Antibody Fv design against a bacterial rhodanese-related sulfurtransferase

The target is a bacterial rhodanese-related sulfurtransferase, or possibly one domain of it. Its site is mostly loops, with an acidic patch beside a stretch rich in basic side chains.

Target sequence: MSWLINWYKNQCDGDWEHCYGVRISSLDNPGWRLSVSLGETGLESKKFIDIEIERTESDWVHCFIKNRSFEAACGVSNLMEAIEIFRKWVEN

Starting Fv: VH: EVQLVESGPSLVKPSQTLSLTCSVTGDSIGRHYWNWIRKFPGNKLEFMGYISKRGKTLYKPSLKSRISITRDTSKNQYFLQLNSVTAEDTATYYCARDAPLDSPDIDGILYWGQGTSVTVSS VL: DIQMTQTTSSLSASLGDGITISCRASQDIYKRLNWYQQKPDGTVKLLIYYASNLHSGVPSRFSGSGSGTDYSLTISNLEQEDIATYFCQQFYDYSFTFGGGTKLEIK

Predicted starting complex, target first:
């Protein structure tokens, strides 16, 4: 979580955060959705291979790039895993 | 309704710079990504580059040394400059707008201009 | 660059027929593929996005399918207005490459 907060903070320049952002919301599966805008961050052209991990009905994570955003959907306990996938992709 | 209209010379001499203007009505340049695409004789399409909501550019690598995309938000226009043209740059040039970034279900080029024909010849 | 191949450059078909246009990528593009229609007057419209999703206002006789490297556009019950050139385009990487196009004529 603190890594994502710092990443977001580093994108904020007084203007970027009015066009783009980070969104975390709950899903009725149940689970979480994470959307991270990549527009004008230098990451929007970086390739990402879709991740689709299903361990159990409650332990799963799907990650992909769509519409210049990092998109993740996951089980109720997998939000930090989704954030970790994003971090590893950004830093690799 | 969003409309894109290309304008510029139809004939350019080799080694000169091709300069085109896209005039946009029905939308604001500052709200979207704006593209240049060309169609060669023989119907091959090539993405050339874009300018983002905040004026950042991305260019096709093979064109990067010769291309410049700029904009004038006060005139609601964006521009293509292609330096050192040759006969291989003869094409129909299109301006085009991406789908809105706030529409996460659509990704791709949604609105196209009619295109303008450019011949590079002595 | 990811190469997109439409091996059929032109098709001729009768009204009411069904046709399929193929598009092959040089590598997996994870369904990041769009289909465009260019009418004879030069107008270009998005038909299908993300390989299989029908864009708003496009007739249901158009459909898209495929995964990996192999993708298809299918048009059923051909109508006169379907006379056009059809292009696929990948958006998996930022080369945004197009297929060579398939021109459809109605006999």

All structures and binding effects here are computed rather than measured, and may be mistaken. Binder residues carry H: or L: for the heavy or light chain, and target residues have no prefix. Numbering is sequential along each chain.

At the start, CDR-H2 faces the acidic Asp13, Asp15 and Glu40, CDR-H3 meets Lys66, Asn67 and Arg68, and the light chain lies along the loop from Glu44 to Asp50. Each variant is built on and compared with the incumbent, the best design so far.

After H:K53P and L:F96Y, predicted binding improves greatly. H:Pro53 gives up the lysine's backbone hydrogen bond to Glu40, and L:Tyr96 only brushes Arg68, where phenylalanine had no steady contact. Nearby, L:Tyr92 gains packing and a hydrogen bond at Phe48, while L:Tyr94 gains a bond to the Asn67 backbone. The benefit may therefore be indirect, through a reseating of CDR-L3. Both mutations are kept.

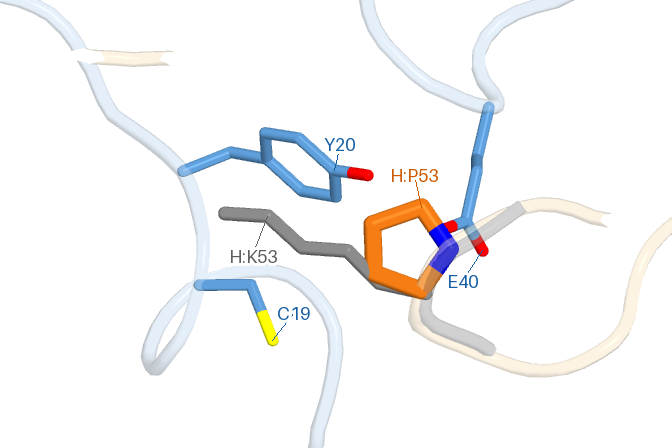
H:K53P near Cys19, Tyr20 and Glu40, with the old side chain gray, the new one orange and target residues blue. Dashes in these pictures mark polar contacts in a single prediction; only those that persist from model to model count as bonds in the text.

With H:Y33W, H:P100Q, H:L101H and L:Y92E, affinity is expected to fall sharply. H:Trp33 rests against Tyr20, Gly39 and Arg68 but lacks the tyrosine's bond to the Glu40 backbone. H:Gln100 gains a backbone bond to Asn67, which H:His101 only grazes. L:Glu92 pairs with Lys47 but lets go of Phe48, possibly a poor trade because exposed salt bridges compete with water. The incumbent stays.

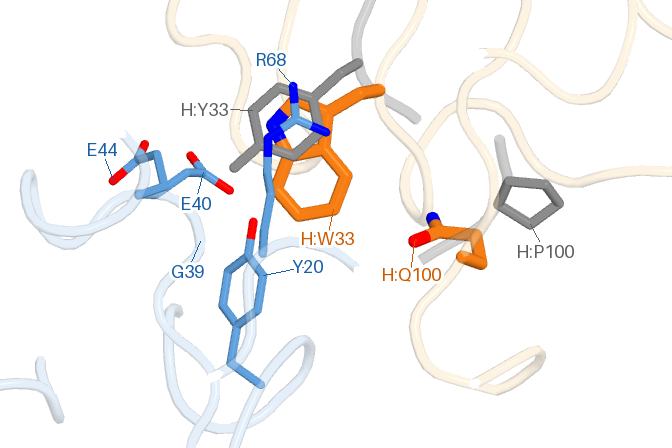
H:Y33W and H:P100Q, with Tyr20, Gly39, Glu40 and Arg68.

Under H:R54K and H:S103T, the modelled interaction is strongly disfavoured. H:Arg54 forms salt bridges with Asp13, Asp15 and Glu40 and lies against Trp16 and Cys19. Of these contacts, lysine retains only the Asp13 bridge, while H:Thr103 preserves the serine's backbone bond to Asn67. The acidic patch seems to need the broad, flat guanidinium group as well as its charge. Neither mutation is kept.

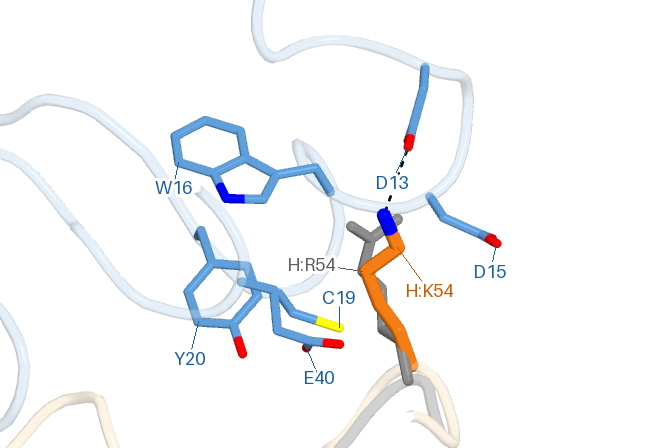
H:R54K among Asp13, Asp15, Trp16, Cys19 and Glu40.

Predicted binding after H:H32Y and H:P104S is improved. Neither histidine nor tyrosine at H:32 has a steady target contact, and H:Ser104 only skims Lys66, to which the proline backbone was bonded. Elsewhere, H:Tyr33 settles against Glu44 and H:Leu101 against Arg68. The mutated residues' own contacts do not explain the gain. This variant becomes the incumbent.

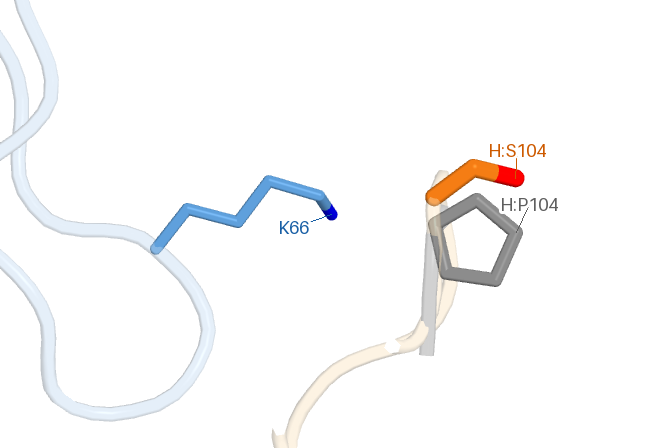
H:P104S beside Lys66.

With H:Y33V and H:D98E, computed affinity drops steeply. H:Val33 still touches Arg68 but loses the tyrosine's packing and hydrogen bond at Glu44, and H:Ser52 loses its bond to Glu40. Since H:Glu98 preserves the salt bridge to Arg68, removal of the aromatic ring is the likelier cause. The variant is dropped.

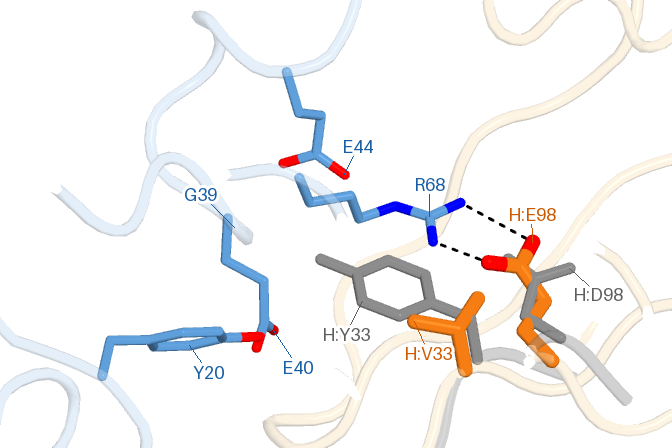
H:Y33V and H:D98E, with Glu40, Glu44 and Arg68.

Under L:Y50Q and L:Y92G, interaction is predicted to be heavily disfavoured. L:Gln50 reaches Lys66, which the tyrosine did not steadily touch, but L:Gly92 loses the contacts with Lys47 and Phe48. Heavy-chain hydrogen bonds to Glu44 also disappear. Glycine probably leaves this edge of the site uncovered and the loop looser. The incumbent stands.

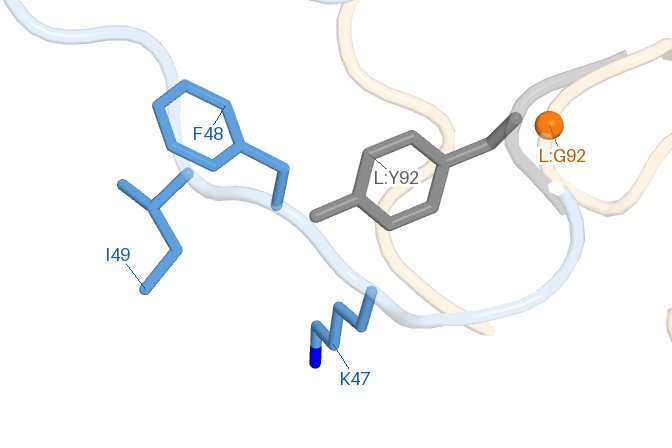
L:Y92G beside Lys47, Phe48 and Ile49.

After H:D98E, H:A99P, H:L101I and L:S95K, modelled binding improves. H:Ile101 lies against Cys19 and Tyr20, plausibly a better home for a hydrophobic side chain than the leucine's place on Arg68. H:Glu98 holds the Arg68 salt bridge, while H:Pro99 and L:Lys95 gain only glancing contact with Asn67 and Ser45, respectively. H:Asp105 now pairs with Lys66 and L:Tyr96 bonds to Arg68, although H:Tyr33 and H:Tyr50 release Glu44. No single mutation can take the credit, and all four carry forward.

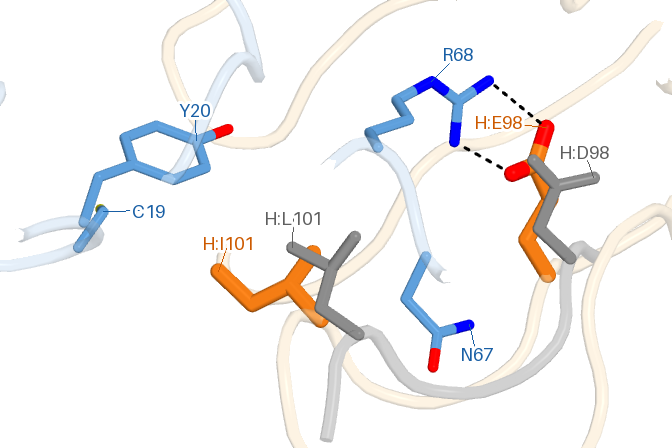
H:L101I and H:D98E, with Cys19, Tyr20, Asn67 and Arg68.

With H:D107L and L:Y50H, affinity is expected to decrease greatly. In the incumbent, H:Asp107 bonds to the Asn67 backbone and L:Tyr50 now leans on Lys66. The variant cannot be placed reliably on the target, so its contacts are unknown, but a leucine side chain could not supply that hydrogen bond. Both mutations are discarded.

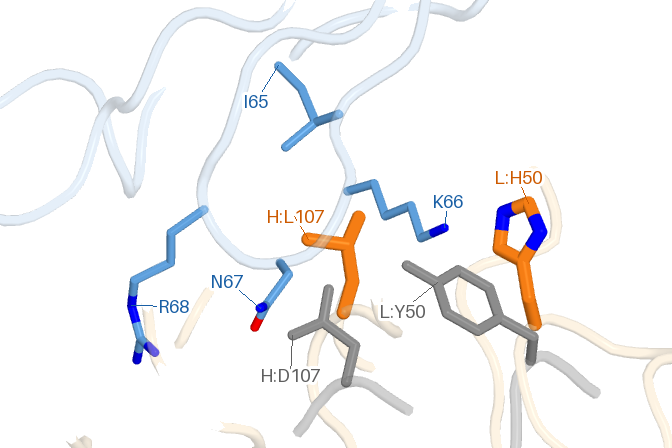
H:D107L and L:Y50H, with Ile65, Lys66, Asn67 and Arg68.

Under H:P53L and H:R54Q, the computed interaction is much less favourable. H:Leu53 adds packing on Cys19 and Tyr20 where proline made little contact. H:Gln54 hydrogen-bonds to Glu40 but, being neutral, forfeits the arginine's salt bridges. The lost pairing with the acidic patch probably outweighs the added packing, and the incumbent remains.

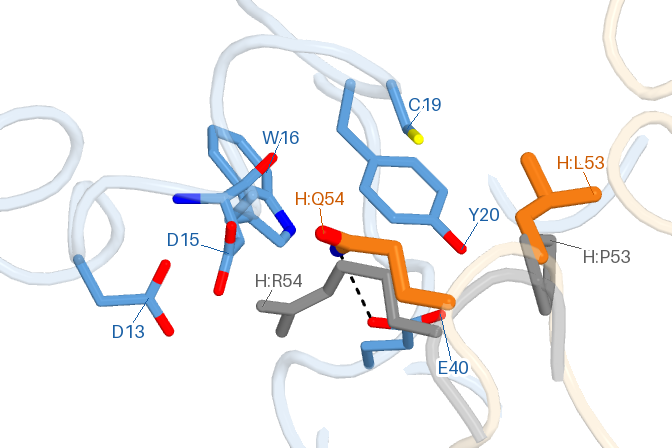
H:R54Q and H:P53L, with Asp13, Asp15, Cys19, Tyr20 and Glu40.

Predicted binding after H:K56S and H:S104V is greatly reduced. H:Ser56 hydrogen-bonds to Glu40 but lacks the lysine's packing there, and H:Val104, like the serine, makes only faint contact. CDR-H3 gains backbone bonds to Asn67 from H:Pro100 and H:Ser103, yet loses the one from H:Ile106 and the H:Asp105 bridge to Lys66. Either loop could be responsible, and neither mutation is kept.

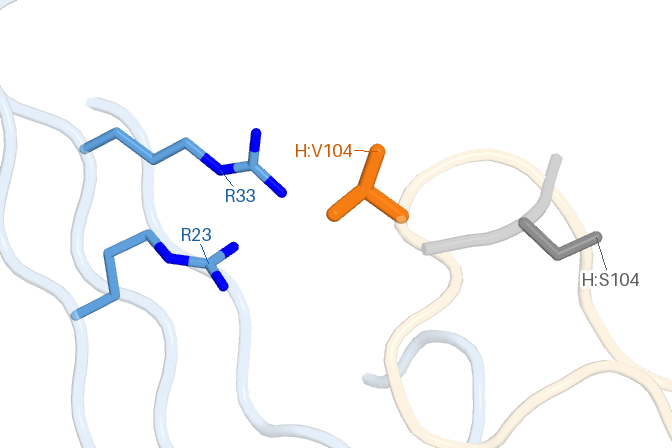
H:S104V with Arg23 and Arg33, the old binder laid onto the new pose.

With H:D105E and L:Y94H, affinity is expected to decrease. H:Glu105 maintains the Lys66 salt bridge. L:His94 still rests on Arg68 but bonds to the backbone of Glu44, whereas tyrosine bonded to that of Asn67 and Arg68. The shorter ring may be unable to span that distance. The incumbent is retained.

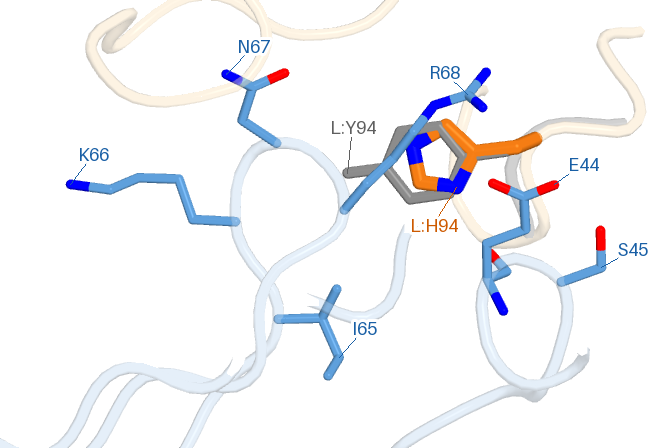
L:Y94H with Glu44, Ser45, Asn67 and Arg68.

Under H:Y33I, H:Y50R, H:D107T and L:Y50H, the predicted interaction is strongly disfavoured. No trustworthy arrangement of the complex emerges. The mutations remove tyrosines that lay against Arg68 and Lys66, along with the aspartate bonded to Asn67, and H:Arg50 might also repel Arg68. These effects cannot be separated, and the variant is set aside.

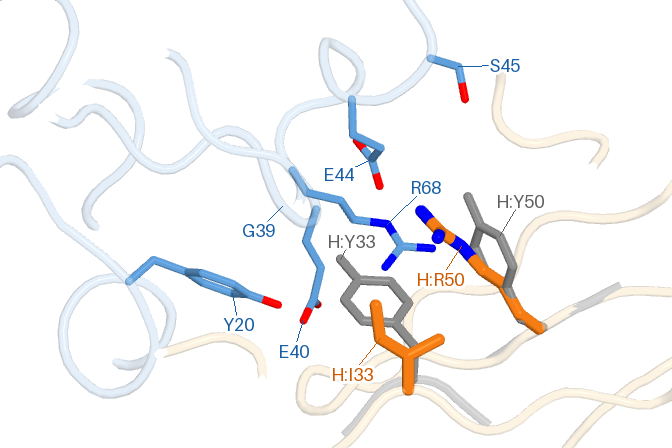
H:Y33I and H:Y50R with Glu40, Glu44 and Arg68, the variant laid onto the earlier design's pose.

After H:Y33I and L:Y30N, computed binding is much weaker. H:Ile33 keeps contact with Arg68, but H:Ser52 loses its bond to Glu40 and H:Ile101 leaves Cys19. L:Asn30 exchanges the tyrosine's packing on Ile49 for a hydrogen bond to Asp50. The smaller side chains may support the surrounding interface less well. Neither is adopted.

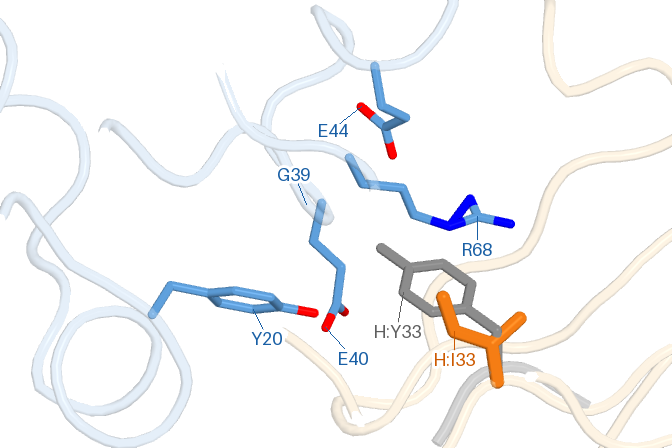
H:Y33I with Tyr20, Glu40, Glu44 and Arg68.

With H:S52R and L:R32K, modelled affinity falls sharply. H:Arg52 gains a salt bridge to Glu44 but loses the serine's hydrogen bond to Glu40, and H:Arg54 loses its own Glu40 bridge, which suggests crowding. L:Lys32 still bonds to the Ile65 backbone but no longer pairs with Asp50. The incumbent stays.

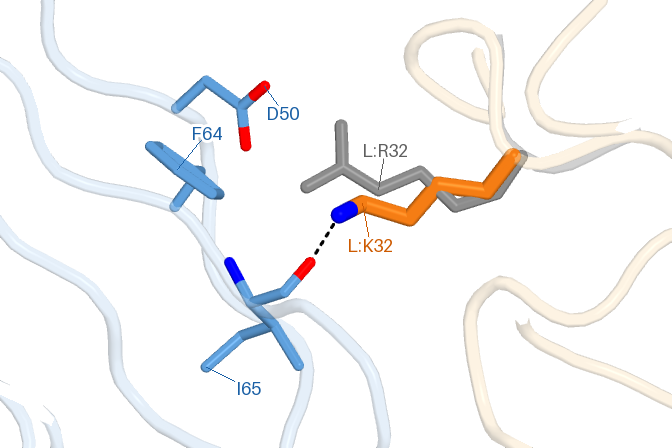
L:R32K beside Asp50, Phe64 and Ile65.

Under H:Y50H and H:P99R, interaction is expected to be far less favourable. H:His50 only grazes Arg68, against which the tyrosine was packed. H:Arg99 finds no steady partner where proline brushed Asn67, and H:Ile106 loses its backbone bond to Asn67. Thinner packing and a less constrained CDR-H3 are both plausible causes. The variant is dropped.

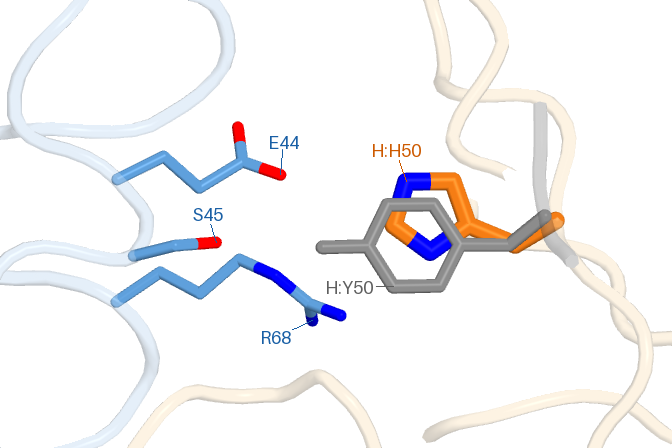
H:Y50H with Glu44, Ser45 and Arg68.

Predicted binding after H:D102L and L:Y50L is greatly reduced. H:Leu102 gains packing on Tyr20 and a backbone bond to Arg23, where aspartate hardly met the target, and L:Leu50 keeps the contact with Lys66. These contacts do not explain the result, though H:Ile106 losing its Asn67 bond and L:Tyr92 its Phe48 packing may matter. The incumbent stands.

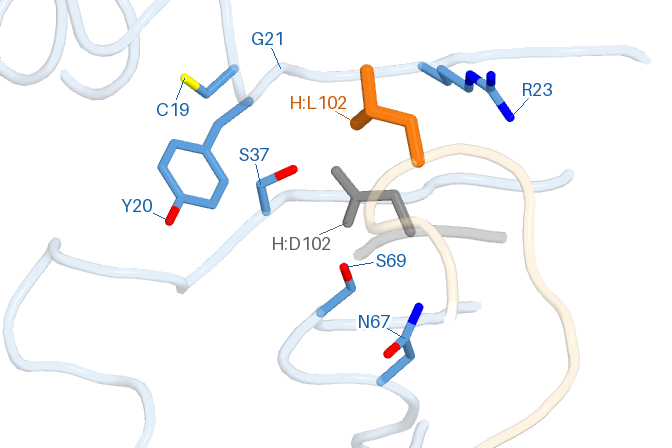
H:D102L with Cys19, Tyr20, Arg23 and Asn67.

With H:R54M, H:K56H, H:D102T and L:Y92I, computed affinity decreases steeply. The variant's position on the target is too uncertain to assign contacts. Methionine cannot reproduce the salt bridges of H:Arg54, and the contacts of H:Lys56 with Glu40 and L:Tyr92 with Lys47 and Phe48 are also at risk. H:Asp102 had little contact to lose. None of the mutations is kept.

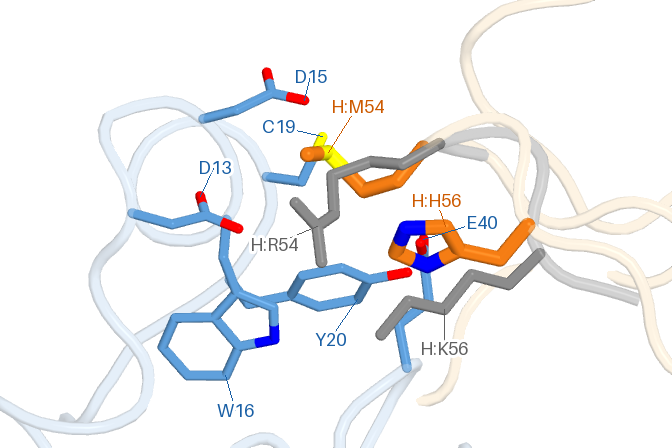
H:R54M and H:K56H with Asp13, Asp15, Trp16 and Glu40, the variant laid onto the earlier design's pose.

The best design overall carries H:H32Y, H:K53P, H:D98E, H:A99P, H:L101I, H:P104S, L:S95K and L:F96Y. It is predicted to bind far better than the start, with a confidently modelled interface.

Final Fv: VH: EVQLVESGPSLVKPSQTLSLTCSVTGDSIGRYYWNWIRKFPGNKLEFMGYISPRGKTLYKPSLKSRISITRDTSKNQYFLQLNSVTAEDTATYYCAREPPIDSSDIDGILYWGQGTSVTVSS VL: DIQMTQTTSSLSASLGDGITISCRASQDIYKRLNWYQQKPDGTVKLLIYYASNLHSGVPSRFSGSGSGTDYSLTISNLEQEDIATYFCQQFYDYKYTFGGGTKLEIK

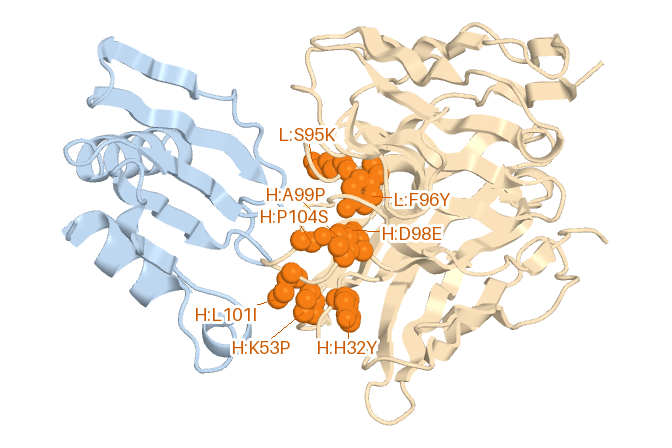
The whole final complex, with the target pale blue, the binder pale orange and side chains that differ from the start as orange spheres.

Because mutations always come in groups, the preferences at single positions are inferences. At the acidic patch, the predictions favour arginine at H:54, flanked by a small H:Ser52 and a long H:Lys56 on Glu40, with hydrophobic H:Ile101 on nearby Cys19 and Tyr20. Along Lys66, Asn67 and Arg68 they favour carboxylates at H:105, H:107 and H:98, respectively, surrounded by tyrosines at H:33, H:50, L:50, L:94 and L:96. At the light-chain edge they favour L:Tyr92 on Lys47 and Phe48, L:Tyr30 on Ile49, and L:Arg32 paired with Asp50.

The predictions disfavour replacing H:Arg54 or L:Arg32, even with lysine, as well as exchanging the contacting tyrosines, enlarging H:Ser52 or removing the carboxylate at H:107. A new contact does not by itself signal better predicted binding, since many variants gain one while disturbing the fit around Glu40, Phe48 or Asn67.